Mutating a minibinder against Trichoplax translationally-controlled tumor protein-like protein

The target is the translationally-controlled tumor protein-like protein of Trichoplax, possibly just one domain of it: MIIFKDIVSDNTIFTDRNLYTLVDDLYYELKGKVITEEAGEIDDAAIGNSSAGKVESAGAAVTGIDFVLQNRLVETGFSSVKDFKKYIKDYIAKIVTNIKDHNPDRVEIFKKKVNVKMAEIIKTFSDWKFFMVESMDAEALHVLVKEDGKTAIGLVWKDGVKEEKV

The starting design is a helical minibinder of 88 residues: DSVERLIELLLAKAAKFFDPDELDLVYKAFRVMEEAAKNVGSYKEAKERAYEILRQPEFKDIYESLSPVQKSIFISFLFRIIKSVLKQ

This is the structural model for those sequences.
Amino acid sequence: MIIFKDIVSDNTIFTDRNLYTLVDDLYYELKGKVITEEAGEIDDAAIGNSSAGKVESAGAAVTGIDFVLQNRLVETGFSSVKDFKKYIKDYIAKIVTNIKDHNPDRVEIFKKKVNVKMAEIIKTFSDWKFFMVESMDAEALHVLVKEDGKTAIGLVWKDGVKEEKV
Amino acid sequence: DSVERLIELLLAKAAKFFDPDELDLVYKAFRVMEEAAKNVGSYKEAKERAYEILRQPEFKDIYESLSPVQKSIFISFLFRIIKSVLKQ
């Protein structure tokens, strides 16, 4: 089993049990479905993360994207594109620092590719949803999600995660 | 009251990320969000109301001074309050 962990917070973002592909050697594209499952239990102490569409049990069901529910990701957002730009520039800077330390030859390729993809995301900002890790660590990676009917695509920066084999 | 319990829990969690002056405004925003969520018909509409609350003069300056991660945590907590209110 391979776990993909946020390089900043060390939290699990997704696993090899999720459907994913590597795109442009830049990001993992998660392929998910909107599913409905019985909420096993309502636990106020654990409200931090399983909540993307969480509802009561006892005939109620939790609806959400499978990789969001399975990895206990929590929905958040940005009040403006300006807020998103500040977040993502800061997070990309952390990725670049990590690349410089571990694979400095990749830095320029990463910067060029991520700038192109970022321009695309910013142009389509209103189409994206944002999810964060359950722990709510101060500098957590956000998973960017587009829904299309009953399917969803998640975007996770390749260089923003590290693989852990367990 | 399950919404009241959630607000108390979220404030306890927020104390790890926000200083006391920020927490006072976070609590006020939670209460405004709770009331606003009672008057909307959908989760999507309530999320838009959360953003409108953060633009109000009372909250705007403090919200804009927050770090990107603090903003994300704050919004995530507002969304959890929405879900709790709409569940009732």

The site centers on a target loop running from Glu75 to Ser79. Nearby are a target helix bearing Asp83, Lys86 and Tyr87, and another loop bearing Met136. The binder meets this surface mainly with helices 3 and 5, with a smaller share from helix 4.

Every structure and every change in binding described here is a computational prediction, not a measurement. Each step makes one mutation in the reference, meaning the best binder so far, and is compared with it.

1. The mutation p.Tyr51Glu, in helix 3, comes out far behind in the prediction. The tyrosine rests against target Phe78 and Ser79, whereas glutamate finds no lasting partner, and binder Ile75 also loses contact with target Thr76. A short, charged side chain probably cannot cover this part of the loop as an aromatic ring does. Tyr51 stays.

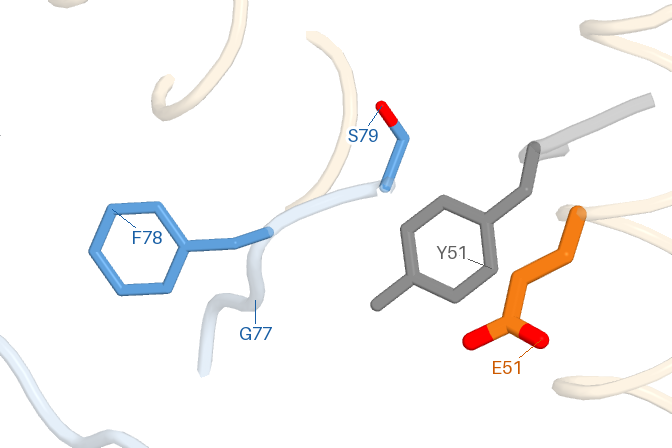
The p.Tyr51Glu mutation, with the old side chain in gray, the new one in orange, and target Gly77, Phe78 and Ser79 in blue. In every panel, a dashed line is a polar contact in that particular model; only those that persist from model to model count as bonds in the text.

2. In helix 5, p.Ile75Lys underperforms in silico by a wide margin. Isoleucine lies across target Thr76, Gly77 and Phe78, and with lysine in its place the model cannot settle on how the binder docks. The likely cause is the cost of burying a charge where a nonpolar side chain fits. The mutation is discarded.

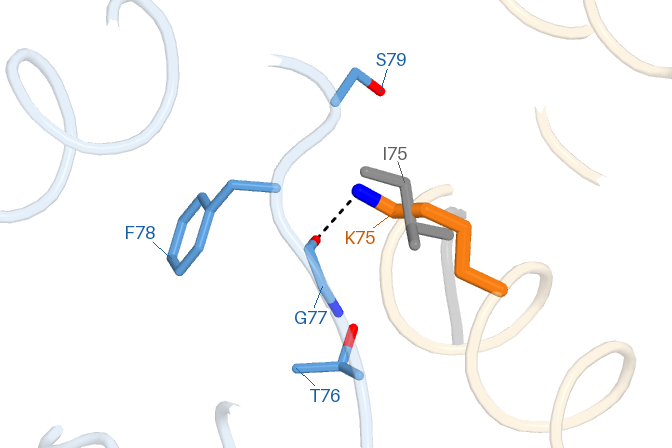
A close view of p.Ile75Lys with target Thr76, Gly77, Phe78 and Ser79.

3. With p.Ile73Ser, also in helix 5, the design is about as likely to bind as the reference, by the model. Nonpolar contact with target Met136 gives way to a hydrogen bond to that residue's backbone. The binder shifts, bringing its Val69 against target Tyr87 and its Arg80 against target Met136. These gains may offset the loss, and the reference is unchanged.

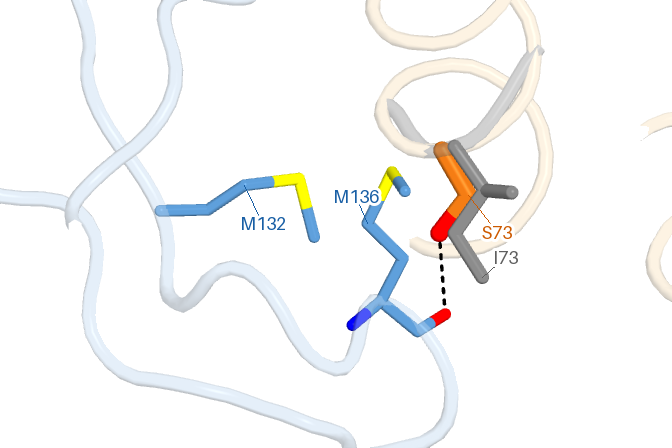
The p.Ile73Ser mutation beside target Met132 and Met136.

4. Further along helix 5, p.Phe79His makes the design much less likely to bind, by the model. Histidine still lies against target Glu75 and Thr76, as phenylalanine does. However, binder Lys47 loses its salt bridge to target Glu75, along with its closeness to the like-charged target Lys129. The smaller, more polar ring may support this corner poorly, even though it keeps the same neighbors. Phe79 is retained.

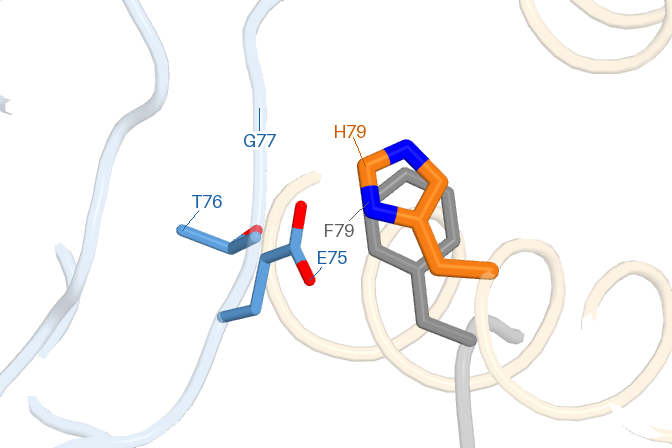
Target Glu75, Thr76 and Gly77 around the binder's p.Phe79His mutation.

5. The helix 1 mutation p.Arg5Phe comes out level in the prediction. Neither arginine nor phenylalanine holds a stable contact with the target, which is presumably why so large a change in chemistry matters so little. It is not carried forward.

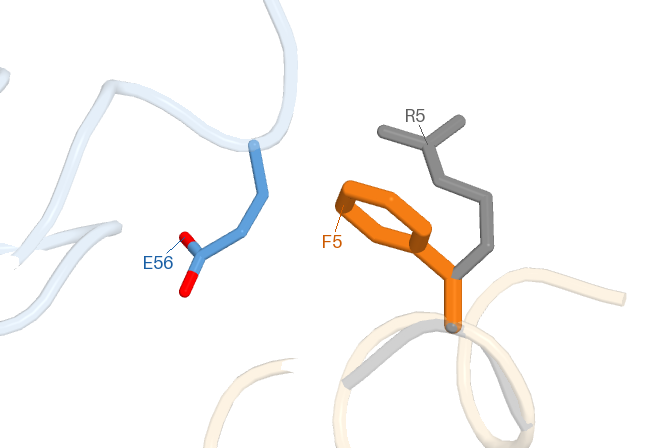
The p.Arg5Phe mutation and target Glu56, with the old binder superimposed on the new pose.

6. Back in helix 5, p.Ile75Leu performs much like the reference in silico. The binder repositions, and leucine keeps the contacts with target Gly77 and Phe78 while giving up Thr76. Set beside step 2, this suggests that nonpolar character matters more here than the exact branching of the side chain. Isoleucine stays.

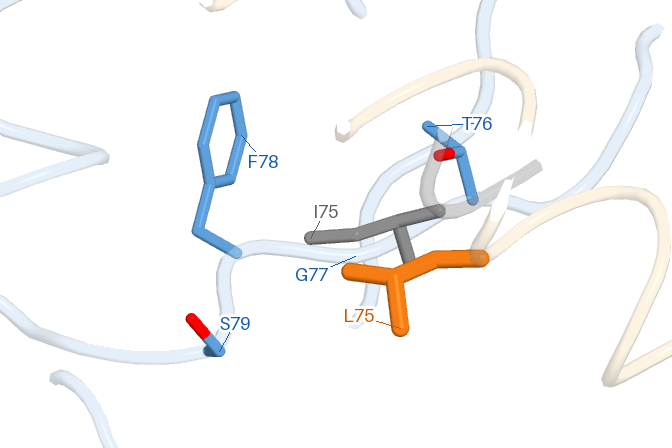
A close view of p.Ile75Leu with target Thr76, Gly77, Phe78 and Ser79.

7. The prediction puts p.Tyr51Trp, in helix 3, about even with the reference. Tryptophan preserves the contacts with target Phe78 and Ser79 and extends to Gly77. Since either ring serves where glutamate does not, the position seems to call for a broad, uncharged surface. The extra reach brings no clear benefit, so tyrosine remains.

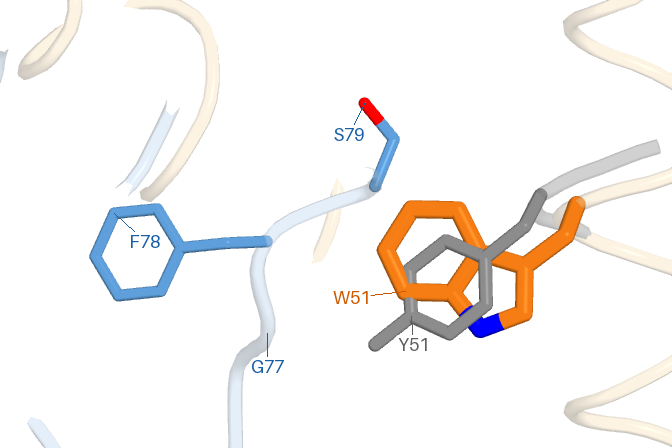
The p.Tyr51Trp mutation alongside target Gly77, Phe78 and Ser79.

8. In helix 4, p.Tyr63Ala comes out neither ahead nor behind in the prediction. The tyrosine's contact with target Ser79 disappears and the binder moves. Its Pro68 now meets target Asp83, its Val69 meets target Tyr87, and its Ser72 hydrogen-bonds to the backbone of target Gly77. Meanwhile binder Tyr51 leaves target Phe78, binder Ile73 leaves target Met136, and binder Glu64 draws away from the like-charged target Asp83. The changes appear to cancel, and the reference keeps Tyr63.

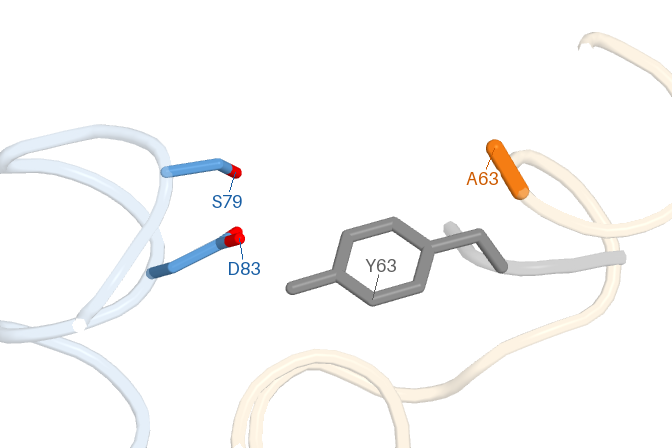
Target Ser79 and Asp83, shown with the binder's p.Tyr63Ala mutation.

9. By the model, p.Arg55Thr in helix 3 leaves the design no more or less likely to bind. Arginine only grazes target Ser79, and threonine has no persistent contact, so there is apparently little to lose. The starting design is still the reference.

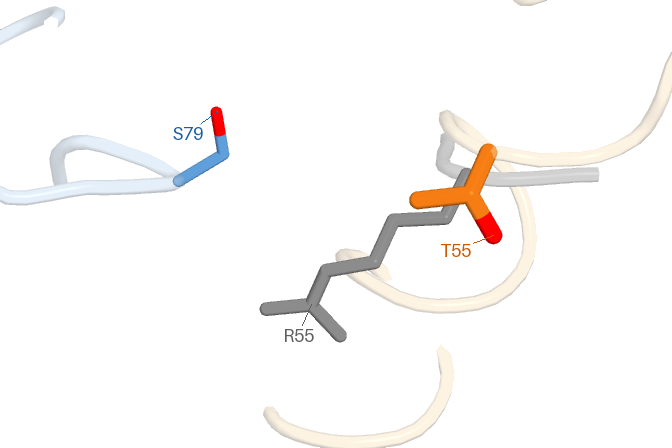
The p.Arg55Thr mutation with target Ser79.

10. Near the start of helix 5, p.Val69Ser outperforms the reference in silico. Valine and serine both just brush target Ala138 and Glu139, so the contacts do not explain the gain. A small polar side chain might suit this edge of the interface better, but that is conjecture. The design with Ser69 becomes the reference.

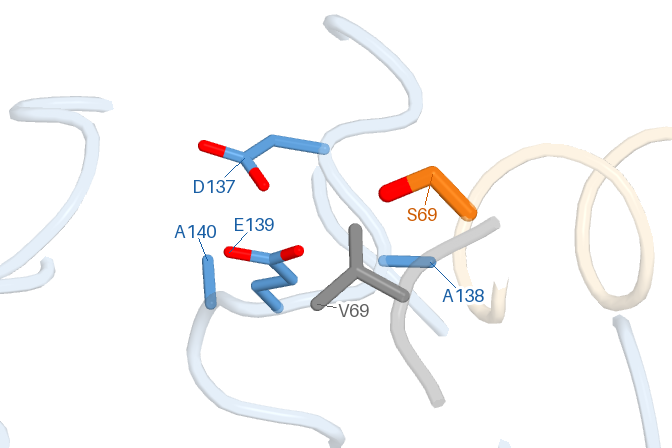
A close view of p.Val69Ser with target Asp137, Ala138, Glu139 and Ala140.

11. In helix 1, p.Arg5Asn ties with the new reference in the prediction. Arginine now makes glancing contact with target Glu56, while the shorter, neutral asparagine holds on to nothing. So light a touch seems to count for little, despite the opposite charges. Arg5 is kept.

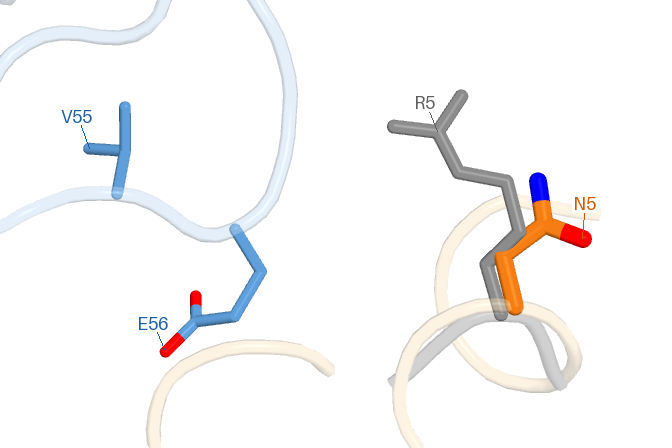
The p.Arg5Asn mutation with target Val55 and Glu56.

12. One turn along the same helix, p.Leu9Arg roughly matches the reference in silico. Leucine has no regular partner on the target, whereas arginine forms a salt bridge with target Asp44. Charged groups must shed water and lose mobility to pair up, which may be why the new bridge earns no advantage. The mutation is set aside.

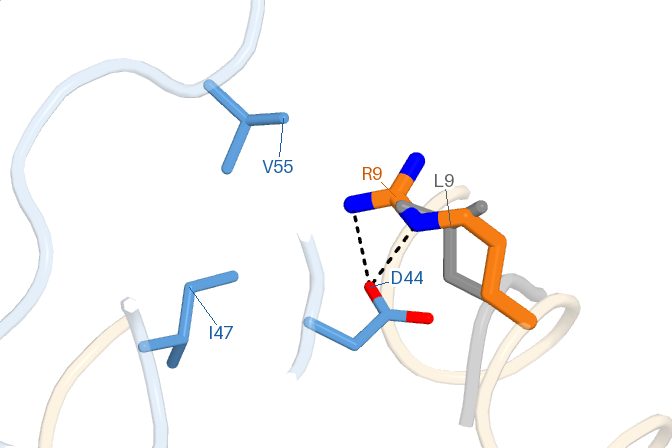
Target Asp44, Ile47 and Val55 around the binder's p.Leu9Arg mutation.

13. At the far end of helix 5, p.Lys87Glu leaves the prediction essentially unchanged. Lysine skims target Ala61, and glutamate skims both Ala61 and Thr63. Neither forms a salt bridge with the target, so the sign of the charge probably matters little here. Lys87 stays.

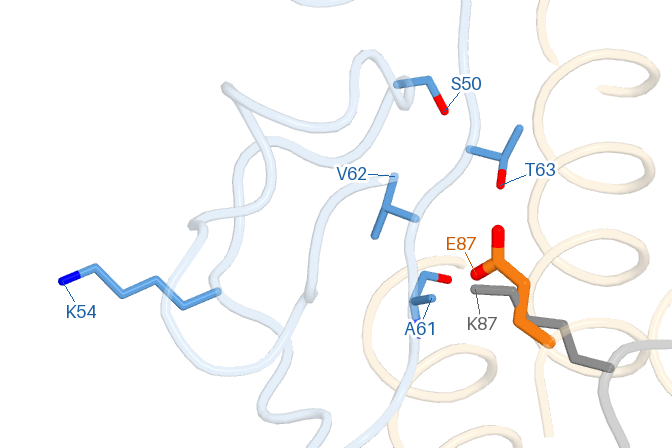
The p.Lys87Glu mutation with target Ser50, Lys54, Ala61, Val62 and Thr63.

14. A design carrying p.Arg5Lys in helix 1 is, by the model, about as likely to bind as the reference. Lysine keeps the positive charge but loses the faint contact with target Glu56, while binder Leu9 settles against target Ile47. Aromatic, neutral polar and positive replacements have now fared alike, suggesting a permissive position. The reference keeps arginine.

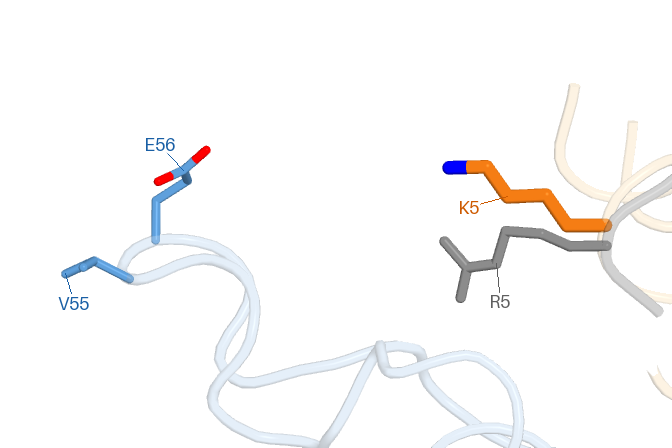
A close view of p.Arg5Lys with target Val55 and Glu56.

15. Next door, p.Leu6Tyr neither outperforms nor underperforms in silico. Leucine does not engage the target consistently, and neither does the larger tyrosine. The added ring seems to have nothing to lean on, and the mutation is dropped.

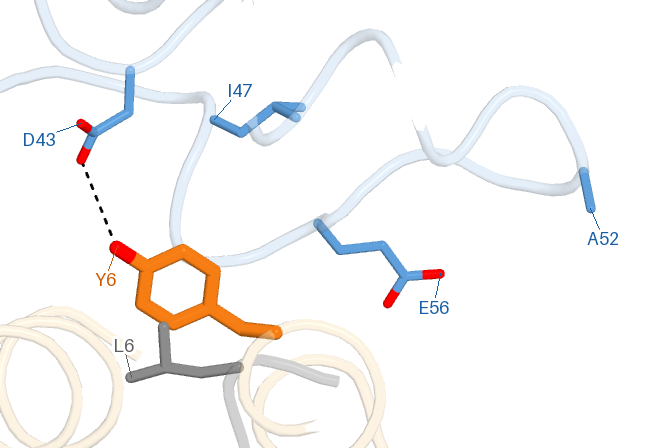
The p.Leu6Tyr mutation with target Asp43, Ile47, Ala52 and Glu56.

16. In helix 5, p.Ser72Ile comes out ahead in the prediction. Serine offers only a backbone hydrogen bond to target Thr76. Isoleucine keeps that bond and nestles among target Thr76, Phe78, Tyr87, Met132, Ala138 and His142, while binder Ser76 gains a backbone hydrogen bond to target Thr76. The branched side chain appears to fill a largely nonpolar pocket between the target's two loops and its helix, one that serine is too small and polar to use. Ile72 joins Ser69 in the reference.

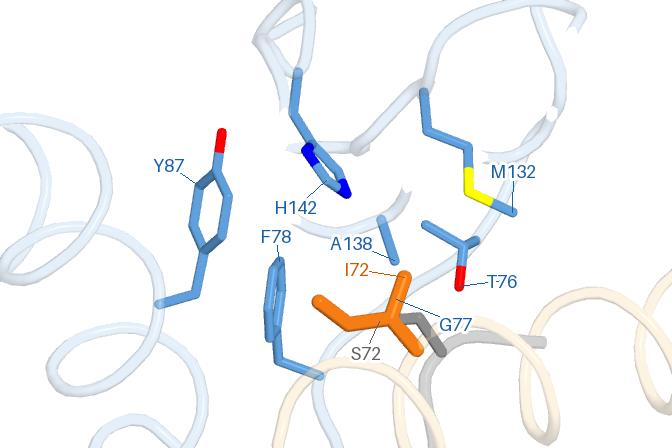
The p.Ser72Ile mutation with target Thr76, Gly77, Phe78, Tyr87, Met132, Ala138 and His142.

17. At the beginning of helix 1, p.Ser2Ala is on a par with the reference in the prediction. Neither residue has a sustained contact with the target, so removing the hydroxyl presumably leaves the interface alone. Serine remains.

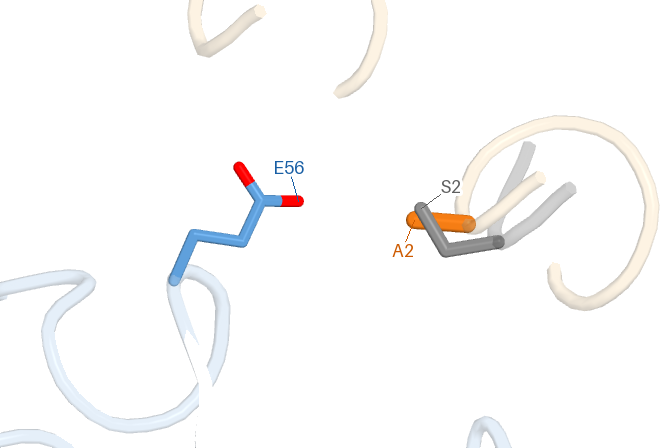
The binder's p.Ser2Ala mutation, shown with target Glu56.

18. The mutation p.Pro68Gly, early in helix 5, makes no appreciable difference in silico. Proline sits against target Lys86, and glycine, having no side chain, loses that contact. Neither the contact nor the rigidity of proline seems essential, but removing them gains nothing, so Pro68 stays.

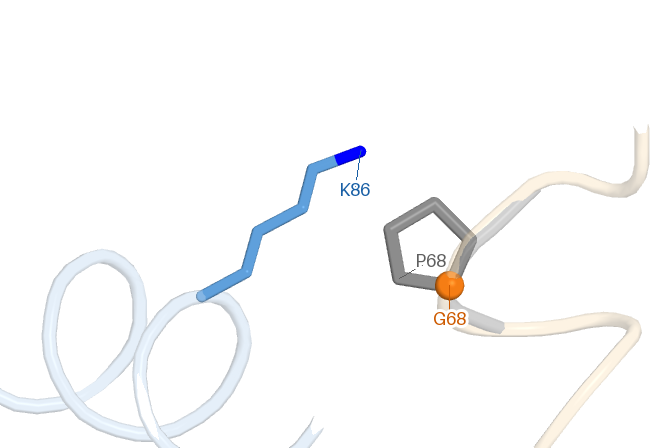
A close view of p.Pro68Gly with target Lys86.

The best design overall is the one from step 16, which carries p.Val69Ser and p.Ser72Ile. It comes out far ahead of the starting design in the prediction, and the model is confident about its interface.

Its sequence is: DSVERLIELLLAKAAKFFDPDELDLVYKAFRVMEEAAKNVGSYKEAKERAYEILRQPEFKDIYESLSPSQKIIFISFLFRIIKSVLKQ

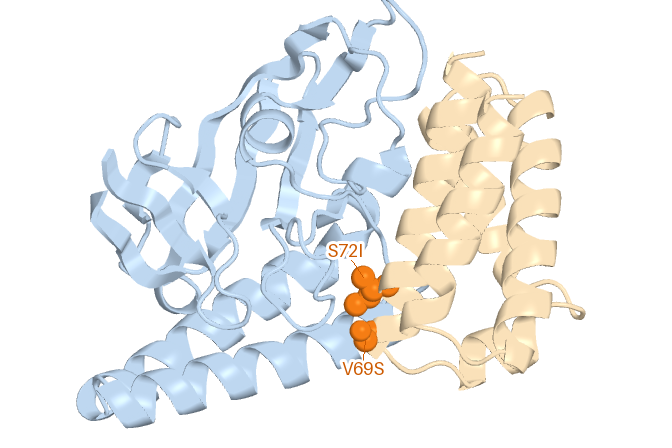
The whole final complex, with the target in pale blue, the binder in pale orange, and the side chains that differ from the start as orange spheres.

For this target, the predictions favor a helix that lays nonpolar side chains along the target loop from Glu75 to Ser79. Binder position 72 does better with isoleucine than serine, reaching toward target Phe78, Tyr87 and Met132. Binder position 75 wants an aliphatic residue, either isoleucine or leucine, and position 79 strongly prefers phenylalanine to histidine. From helix 3, position 51 wants a ring such as tyrosine or tryptophan against target Phe78 and Ser79.

Polar interactions accompany that core in the final model. Binder Ile72 and Ser76 make backbone hydrogen bonds to target Thr76, while target Glu75 takes a hydrogen bond from binder Tyr43 and salt bridges from binder Lys47 and Lys83, though no step tests these bonds on their own. At the rim, serine is favored over valine at binder position 69, for reasons that remain unclear.

The changes to avoid, by the model, are glutamate at binder position 51, lysine at 75 and histidine at 79, each of which brings charge or polarity into the core. The mutations tried in helix 1 and at the tail of helix 5 make little predicted difference, even when they add a salt bridge. The predictions favor keeping the central loop covered and filling the nonpolar pocket beside it.